# Binder design for a helix-and-loop site on SdhE

The site on FAD assembly factor SdhE from Chromatiaceae poses a mixed chemical problem. Its helices expose leucine and methionine side chains beside a charged glutamate, and a proline-rich loop nearby offers backbone oxygens. A binder must cover the nonpolar surface while accommodating these polar groups.

Target sequence: MSVACDEDRQLQRLRWQCRRGMLELDLLLAGFLEQGYGDLDEDARRQFERLLGYPDQVIHDWLMQQAVPADAALRDLVARVLAVVVPPSPPD

Starting design, an 86-residue minibinder: PSRREKRRQQRKLRRKLKKILRSKKSDKDKIKAGFDLFDEYEDYFEPEKIARIKAFIKRLVDMAKNPKKMRIAIALLRLGLPLLLQ

Backbone model:
């Protein structure tokens, strides 16, 4: 079974979908795709694809913590994206 | 400056930015140091690219005024400056 080939095609499509034309958004989404997408289970991967279906400004406002999704599954996914791409602060 | 000299100075800037990001400076100091460093090297970039990078860094400085967004600003600095400097 060629599971690795199917995942490569999916990743290529996702890289296209992560290019939104807004610099901050592009950086955060591509960073997550590179650093955290592979660790998602199937349900969380569906939520990431669902997230990419929203308007660019909505995704931007969620990732910049200016709004929160009303949907709990999207809210958890957005929190996971930030946890992956935003490194933890050192102790003060 | 010649095209070769521009590339040399741009590579030097990239090395200095990497050192700032890996340093033990606070997040606030890293963003300020990056802005100051880019001001020093601005003559080695096309004016349109300078404007984009300055606007990007200014958004990071404004974002960093909010402590909740400080770590996002550092993440964006790490992810964005290498791409903008290409």
């Amino acid at each position: 079974m060629s599971v690795a080939c199917d995942e490569d095609r999916q990743l290529q499509r996702l890289r296209w979908q992560c290019r939104r034309g807004m610099l901050e958004l592009d950086l955060l989404l591509a960073g997550f795709l590179e650093q955290g997408y592979g660790d998602l289970d199937e349900d969380a991967r569906r939520q990431f694809e669902r997230l990419l279906g929203y308007p660019d400004q909505v995704i931007h406002d969620w990732l910049m913590q200016q709004a929160v999704p009303a949907d709990a599954a999207l809210r958890d996914l957005v929190a996971r994206v930030l946890a992956v791409v935003v490194p933890p602060s050192p102790p003060d | 400056p010649s095209r070769r000299e521009k590339r040399r100075q741009q590579r030097k800037l990239r090395r200095k930015l990497k050192k700032i990001l890996r340093s033990k400076k606070s997040d606030k100091d890293k963003i300020k140091a990056g802005f100051d460093l880019f001001d020093e090297y601005e003559d080695y970039f096309e004016p349109e690219k300078i404007a984009r990078i300055k606007a990007f860094i200014k958004r990071l400085v404004d974002m960093a005024k909010n402590p909740k967004k400080m770590r996002i600003a550092i993440a964006l600095l790490r992810l964005g400056l290498p791409l903008l400097l290409q």

At the start, binder helix 3 places Phe56 against target Leu23 and Leu27, and Arg59 in a salt bridge with target Glu24. Binder helix 4 extends across the target's Leu27, Leu28 and Met64 to the loop from Val86 to Ser89.

All structures and changes in binding are computational predictions, unconfirmed by measurement. Every mutation is in the binder, and each variant is built on and compared with the current lead, initially the starting design.

## Isoleucine in place of Arg71

Isoleucine at this helix 4 position reduces predicted binding. Arg71 lies against target Val86 and Ser89 and hydrogen-bonds to Ser89 and the backbone of Pro87 and Pro88. The variant yields no reliable model of the complex. Isoleucine is shorter and has no side-chain hydrogen-bond donor, which plausibly suits the loop poorly. Arg71 stays.

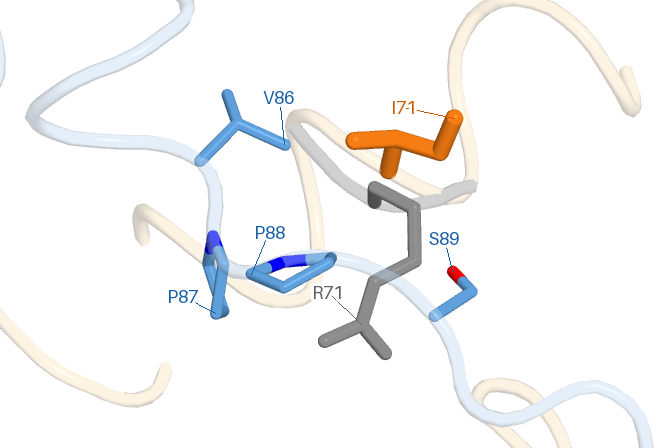
Isoleucine in place of Arg71 near target Val86, Pro87, Pro88 and Ser89, with the old side chain gray, the new one orange and target residues blue. Dashes in these pictures mark polar contacts in a single prediction; some don't hold up in repeat predictions, and the text doesn't count them.

## Leucine in place of Ile57 and methionine in place of Ile72

Predicted affinity increases with this pair, which becomes the current lead. Position 57, in helix 3, has no persistent target contact either way. In helix 4, Ile72 touches target Met64 and Gln65, whereas Met72 reaches Leu28, Met64 and Val86. The longer, flexible chain may fit this nonpolar cluster better, although neither mutation is tested alone. Binder Arg71 also shifts its packing from target Ser89 to Pro88.

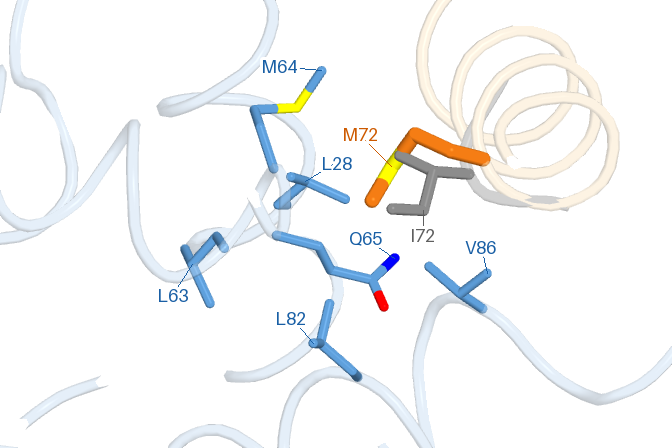
Methionine in place of Ile72, with target Leu28, Met64, Gln65 and Val86.

## Leucine in place of Arg71 and methionine in place of Leu76

Predicted binding is weaker with these helix 4 mutations, and neither is kept. Leu71 retains contact with target Pro88 but loses the arginine's packing on Val86 and its hydrogen bonds to the Val86 and Pro87 backbone. Met76 keeps the leucine's contacts with target Glu24, Leu27 and Leu28 and adds Met64. The lost loop contacts may contribute, but either mutation could be responsible.

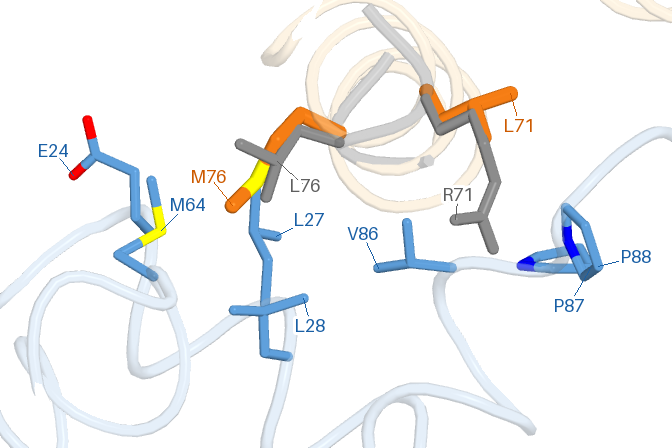
Leucine in place of Arg71 and methionine in place of Leu76, with target Glu24, Leu27, Leu28, Met64 and Val86 to Pro88.

## Glycine in place of Ala75

Glycine here in helix 4 is expected to hurt binding. The alanine methyl rests on target Val86, while glycine only grazes Val85 and Pro87, and neighboring binder contacts rearrange. Losing that methyl probably leaves a gap, and glycine also tends to destabilize helices. Ala75 is retained.

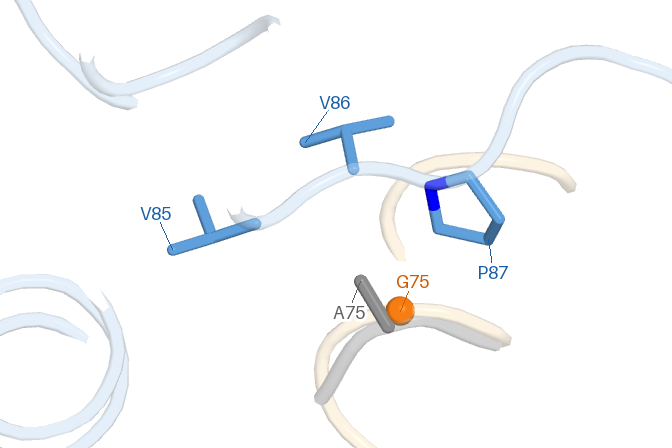
Glycine in place of Ala75, with target Val85, Val86 and Pro87.

## Alanine in place of Lys28

With alanine at this helix 2 position, predicted binding is essentially unchanged. Neither side chain holds a contact with the target, consistent with a charge that contributes little to the interface. The current lead keeps its lysine.

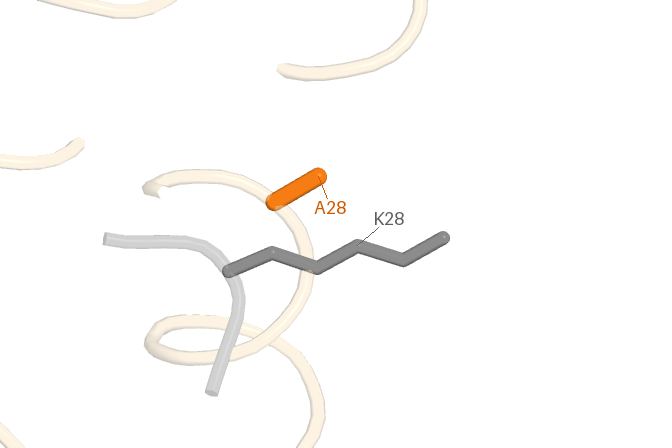
Alanine in place of binder Lys28, with no target residue close enough to draw.

## Alanine in place of Ile50

This truncation in helix 3 is predicted to be advantageous and is carried forward. Neither residue makes a lasting target contact, and binder Met63 loses its contact with target Met64. The contacts do not explain the gain, which might arise indirectly from packing within the binder.

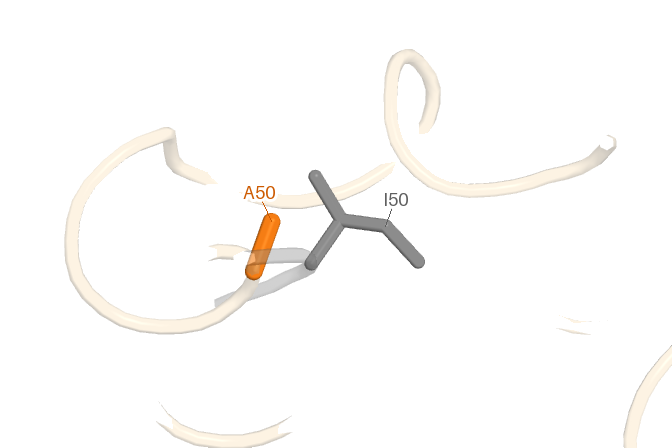
Alanine in place of Ile50, with no target residue close enough to draw.

## Lysine in place of Leu79 and isoleucine in place of Leu85

Predicted affinity decreases sharply with these helix 4 mutations, so both are dropped. Leu79 sits on target Leu27 and Leu28, but Lys79 leaves them for Val85. Binder position 85 has no regular contact in either form. Exchanging a leucine for a charged residue on a nonpolar patch is the likelier cause, though it is not isolated. A few contacts gained elsewhere do not compensate.

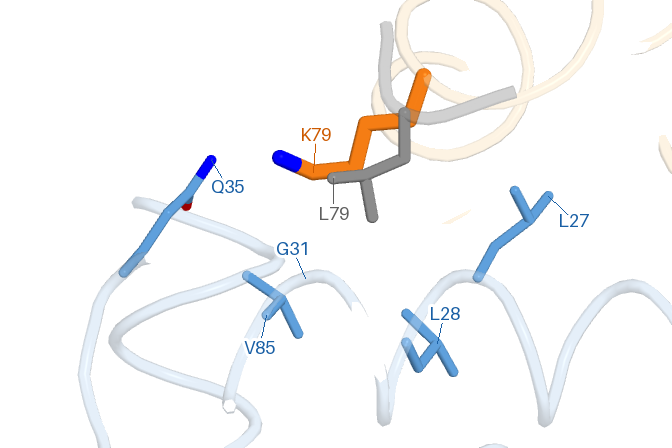
Lysine in place of Leu79, with target Leu27, Leu28 and Val85.

## Isoleucine in place of Met72 and leucine in place of Ala75

Together, these helix 4 mutations are predicted to be highly damaging. In the current lead, Met72 spans target Leu28, Met64 and Val86, and Ala75 also touches Val86. The variant cannot be placed confidently on the target and is set aside. Because the starting design accommodates Ile72, crowding by Leu75 is a reasonable but unproven explanation.

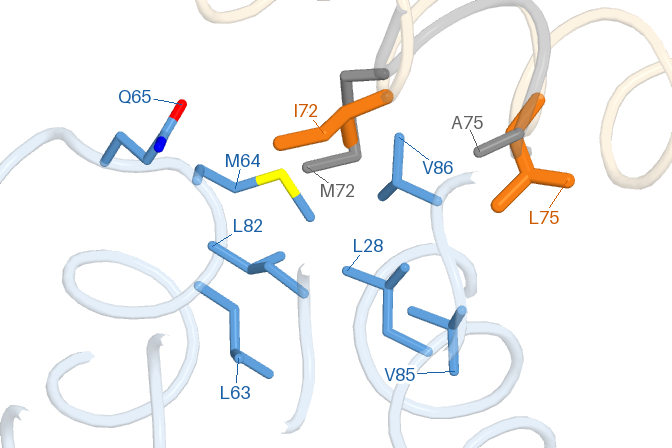
Isoleucine in place of Met72 and leucine in place of Ala75, with target Leu28, Met64, Val85 and Val86.

## Lysine in place of Arg22 and histidine in place of Arg52

Predicted binding is improved, and this variant becomes the current lead. Position 22, in helix 1, makes no sustained target contact. In helix 3, His52 brushes target Leu23, which Arg52 does not. Elsewhere, binder Arg71 gains a hydrogen bond to the target Pro87 backbone, while binder Asp27 loses one to Ser89. These small shifts offer no clear cause.

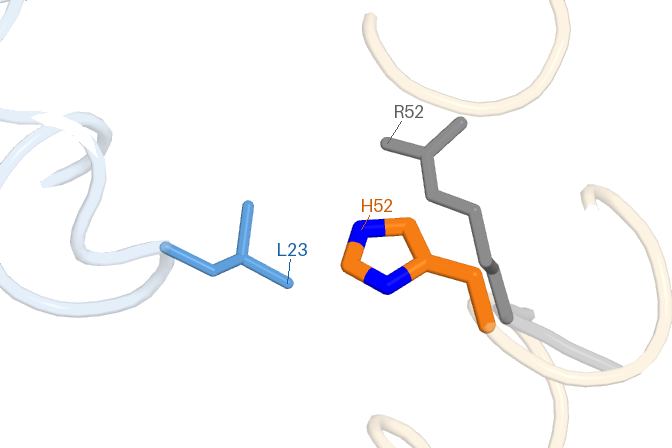
Histidine in place of Arg52, with target Leu23.

## Methionine in place of Leu76 and phenylalanine in place of Leu79

This helix 4 pair makes predicted binding much weaker and is discarded. Both leucines lie on target Leu27 and Leu28, with Leu76 also touching Glu24, and no dependable bound arrangement emerges once they are replaced. The new side chains are still nonpolar, suggesting that shape matters here as well as hydrophobicity.

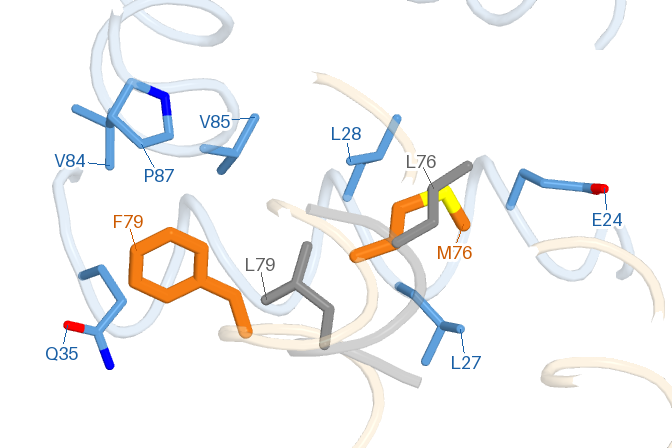
Methionine in place of Leu76 and phenylalanine in place of Leu79, with target Glu24, Leu27, Leu28 and Val85.

## Methionine in place of Leu76

On its own, this mutation greatly reduces predicted binding, so Leu76 stays. Met76 keeps target Glu24 and Leu28 and gains Met64, but loses Leu27. That loss may not be the whole explanation, since the earlier variant with Leu71 and Met76 keeps Leu27 and also fares worse. Branched leucine probably fills this space better than a linear chain.

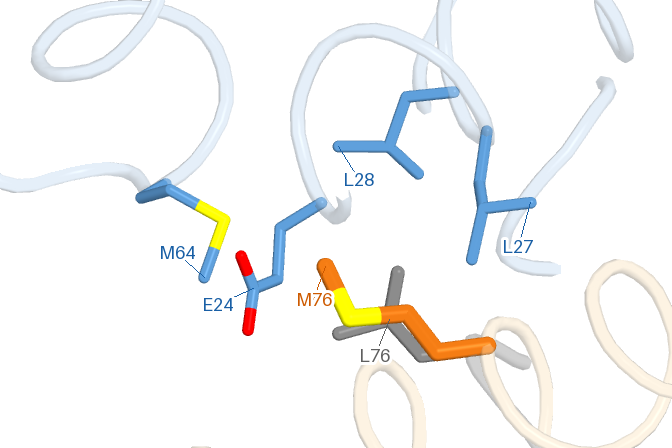
Methionine in place of Leu76, with target Glu24, Leu27, Leu28 and Met64.

## Arginine in place of Lys24 and lysine in place of Leu83

Predicted binding is stronger with this pair, and both mutations join the current lead. Arg24, in a binder loop, makes a faint new contact with target Asp92. In helix 4, Leu83 skims target Leu27, and Lys83 skims both Leu27 and Ala30. Binder Leu76 additionally reaches target Met64. Attraction to the aspartate and a more polar interface edge could both help, but the contacts are slight and the contributions cannot be separated.

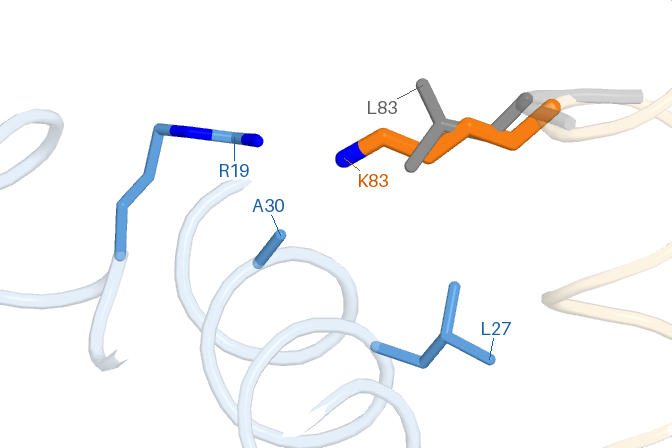
Lysine in place of Leu83, with target Arg19, Leu27 and Ala30.

## Lysine in place of Phe56 and lysine in place of Ala75

These two lysines are expected to hurt binding severely and are not adopted. Phe56, in helix 3, covers target Leu23 and Leu27, while Ala75 meets Val86. The variant has no convincing modelled complex. Either mutation could bring a charge against nonpolar surface, at the cost of stripping away its water.

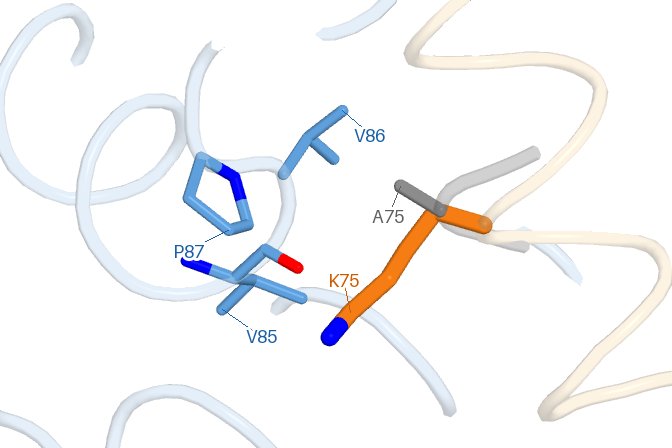
Lysine in place of Ala75, with target Val85, Val86 and Pro87.

## Leucine in place of Arg59 and lysine in place of Ala75

Predicted affinity decreases steeply, leaving the current lead as it is. Leucine cannot make the salt bridge from helix 3 to target Glu24, and lysine puts a long, charged chain where alanine fits against target Val86. The binding geometry is too uncertain to describe, and either mutation could account for the result.

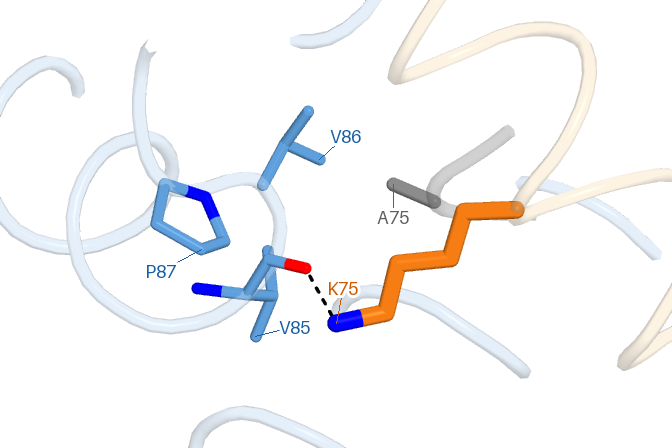
Lysine in place of Ala75, from the variant carrying Leu59, with target Val85, Val86 and Pro87.

## Valine in place of Leu79

Valine alone is predicted to be very damaging, and Leu79 remains. Val79 keeps target Leu28 and picks up Gly31 and Val85, but no longer reaches Leu27. Binder Leu76 also loses target Leu27, and Met72 loses Val86, while loop contacts shift. The shorter side chain appears to unsettle the packing along helix 4.

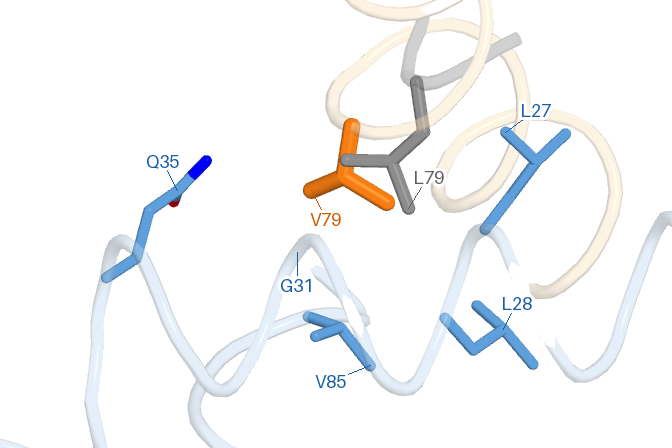
Valine in place of Leu79, with target Leu27, Leu28, Gly31 and Val85.

## Tryptophan in place of Phe56

The larger ring gives weaker predicted binding and is not kept. Trp56 holds target Leu23 and adds a hydrogen bond to Glu24, but gives up Leu27. Binder Leu84 also loses target Leu23, while Arg71 gains a hydrogen bond to Ser89. The new polar contacts apparently do not repay the lost packing.

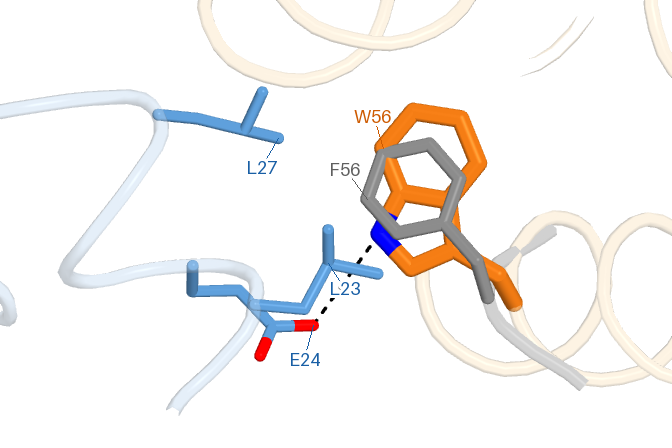
Tryptophan in place of Phe56, with target Leu23, Glu24 and Leu27.

## Glutamine in place of Arg59 and arginine in place of Lys83

Predicted binding is greatly reduced, so neither mutation goes forward. Gln59 replaces the salt bridge to target Glu24 with a neutral hydrogen bond. Arg83 stays peripheral, adding target Asp26 to the lysine's light contacts with Leu27 and Ala30. Losing the charge pair seems the more probable cause, though it is not tested separately.

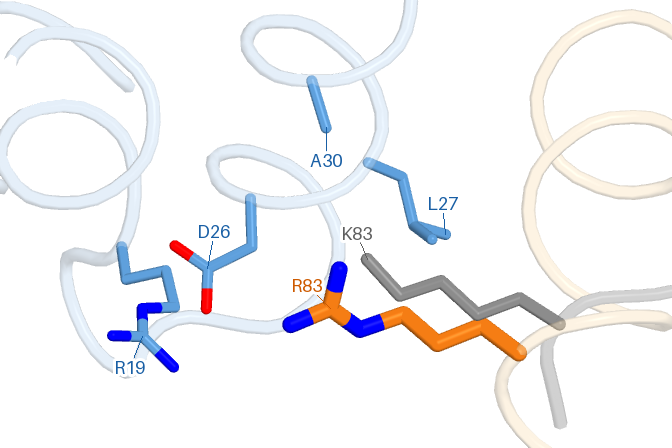
Arginine in place of Lys83, with target Asp26, Leu27 and Ala30.

## Histidine in place of Phe56 and glutamate in place of Arg71

Predicted affinity decreases markedly with this pair, which is dropped. His56 keeps target Leu23 but loses Leu27. Glu71 keeps target Pro88 and hydrogen-bonds to the Ser89 backbone, but loses Val86. Binder Leu76 and Leu84 also lose target Met64 and Leu23, respectively. A more polar ring on the leucines and a negative charge near the loop's carbonyls may both contribute.

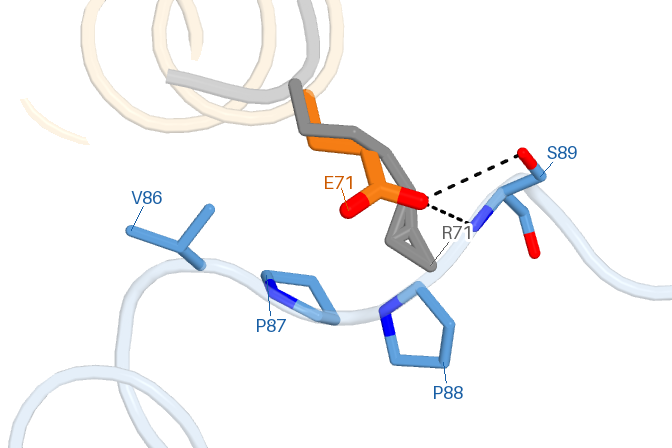
Glutamate in place of Arg71, with target Val86, Pro87, Pro88 and Ser89.

## The final design and what the site favors

The best design overall is the variant that introduces Arg24 and Lys83, and it also carries Lys22, Ala50, His52, Leu57 and Met72. Its predicted binding is much stronger than the starting design's, and its interface is modelled with confidence.

Final sequence: PSRREKRRQQRKLRRKLKKILKSRKSDKDKIKAGFDLFDEYEDYFEPEKAAHIKAFLKRLVDMAKNPKKMRMAIALLRLGLPKLLQ

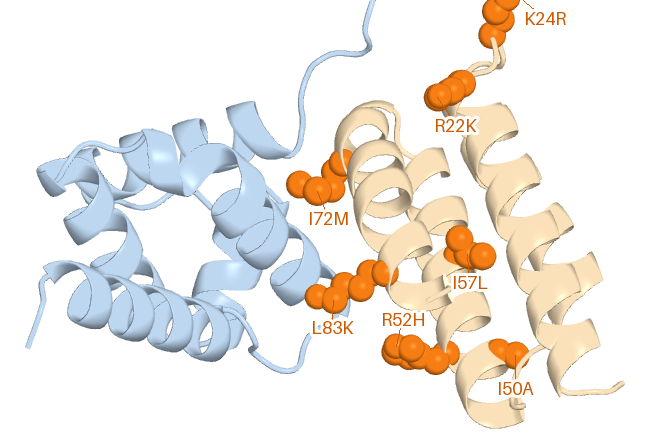
The final complex, with the target pale blue, the binder pale orange and side chains that differ from the start as orange spheres.

The predictions favor a closely fitted nonpolar core. Binder Phe56 covers target Leu23 and Leu27, and binder Leu76 and Leu79 share target Leu27 and Leu28. Position 72 appears to suit a flexible methionine spanning target Leu28, Met64 and Val86, while position 75 favors a small alanine against Val86. Binder Met63 and Leu84 add contacts with target Met64 and Leu23.

Beside this core, the predictions favor Arg59 paired with target Glu24, and Arg71 along the target loop, although its hydrogen bonds there vary between models and are absent from the final one. Binder Asp27 supplies a hydrogen bond to target Ser89.

They argue against methionine at 76, valine at 79, tryptophan at 56, glycine at 75 and isoleucine at 71. Paired mutations also caution against charge in the core, bulk at 75 and a neutral residue at 59. The predictions leave most room for change at the rim and away from the interface, provided that the packing on target Leu27 and its neighbors is preserved.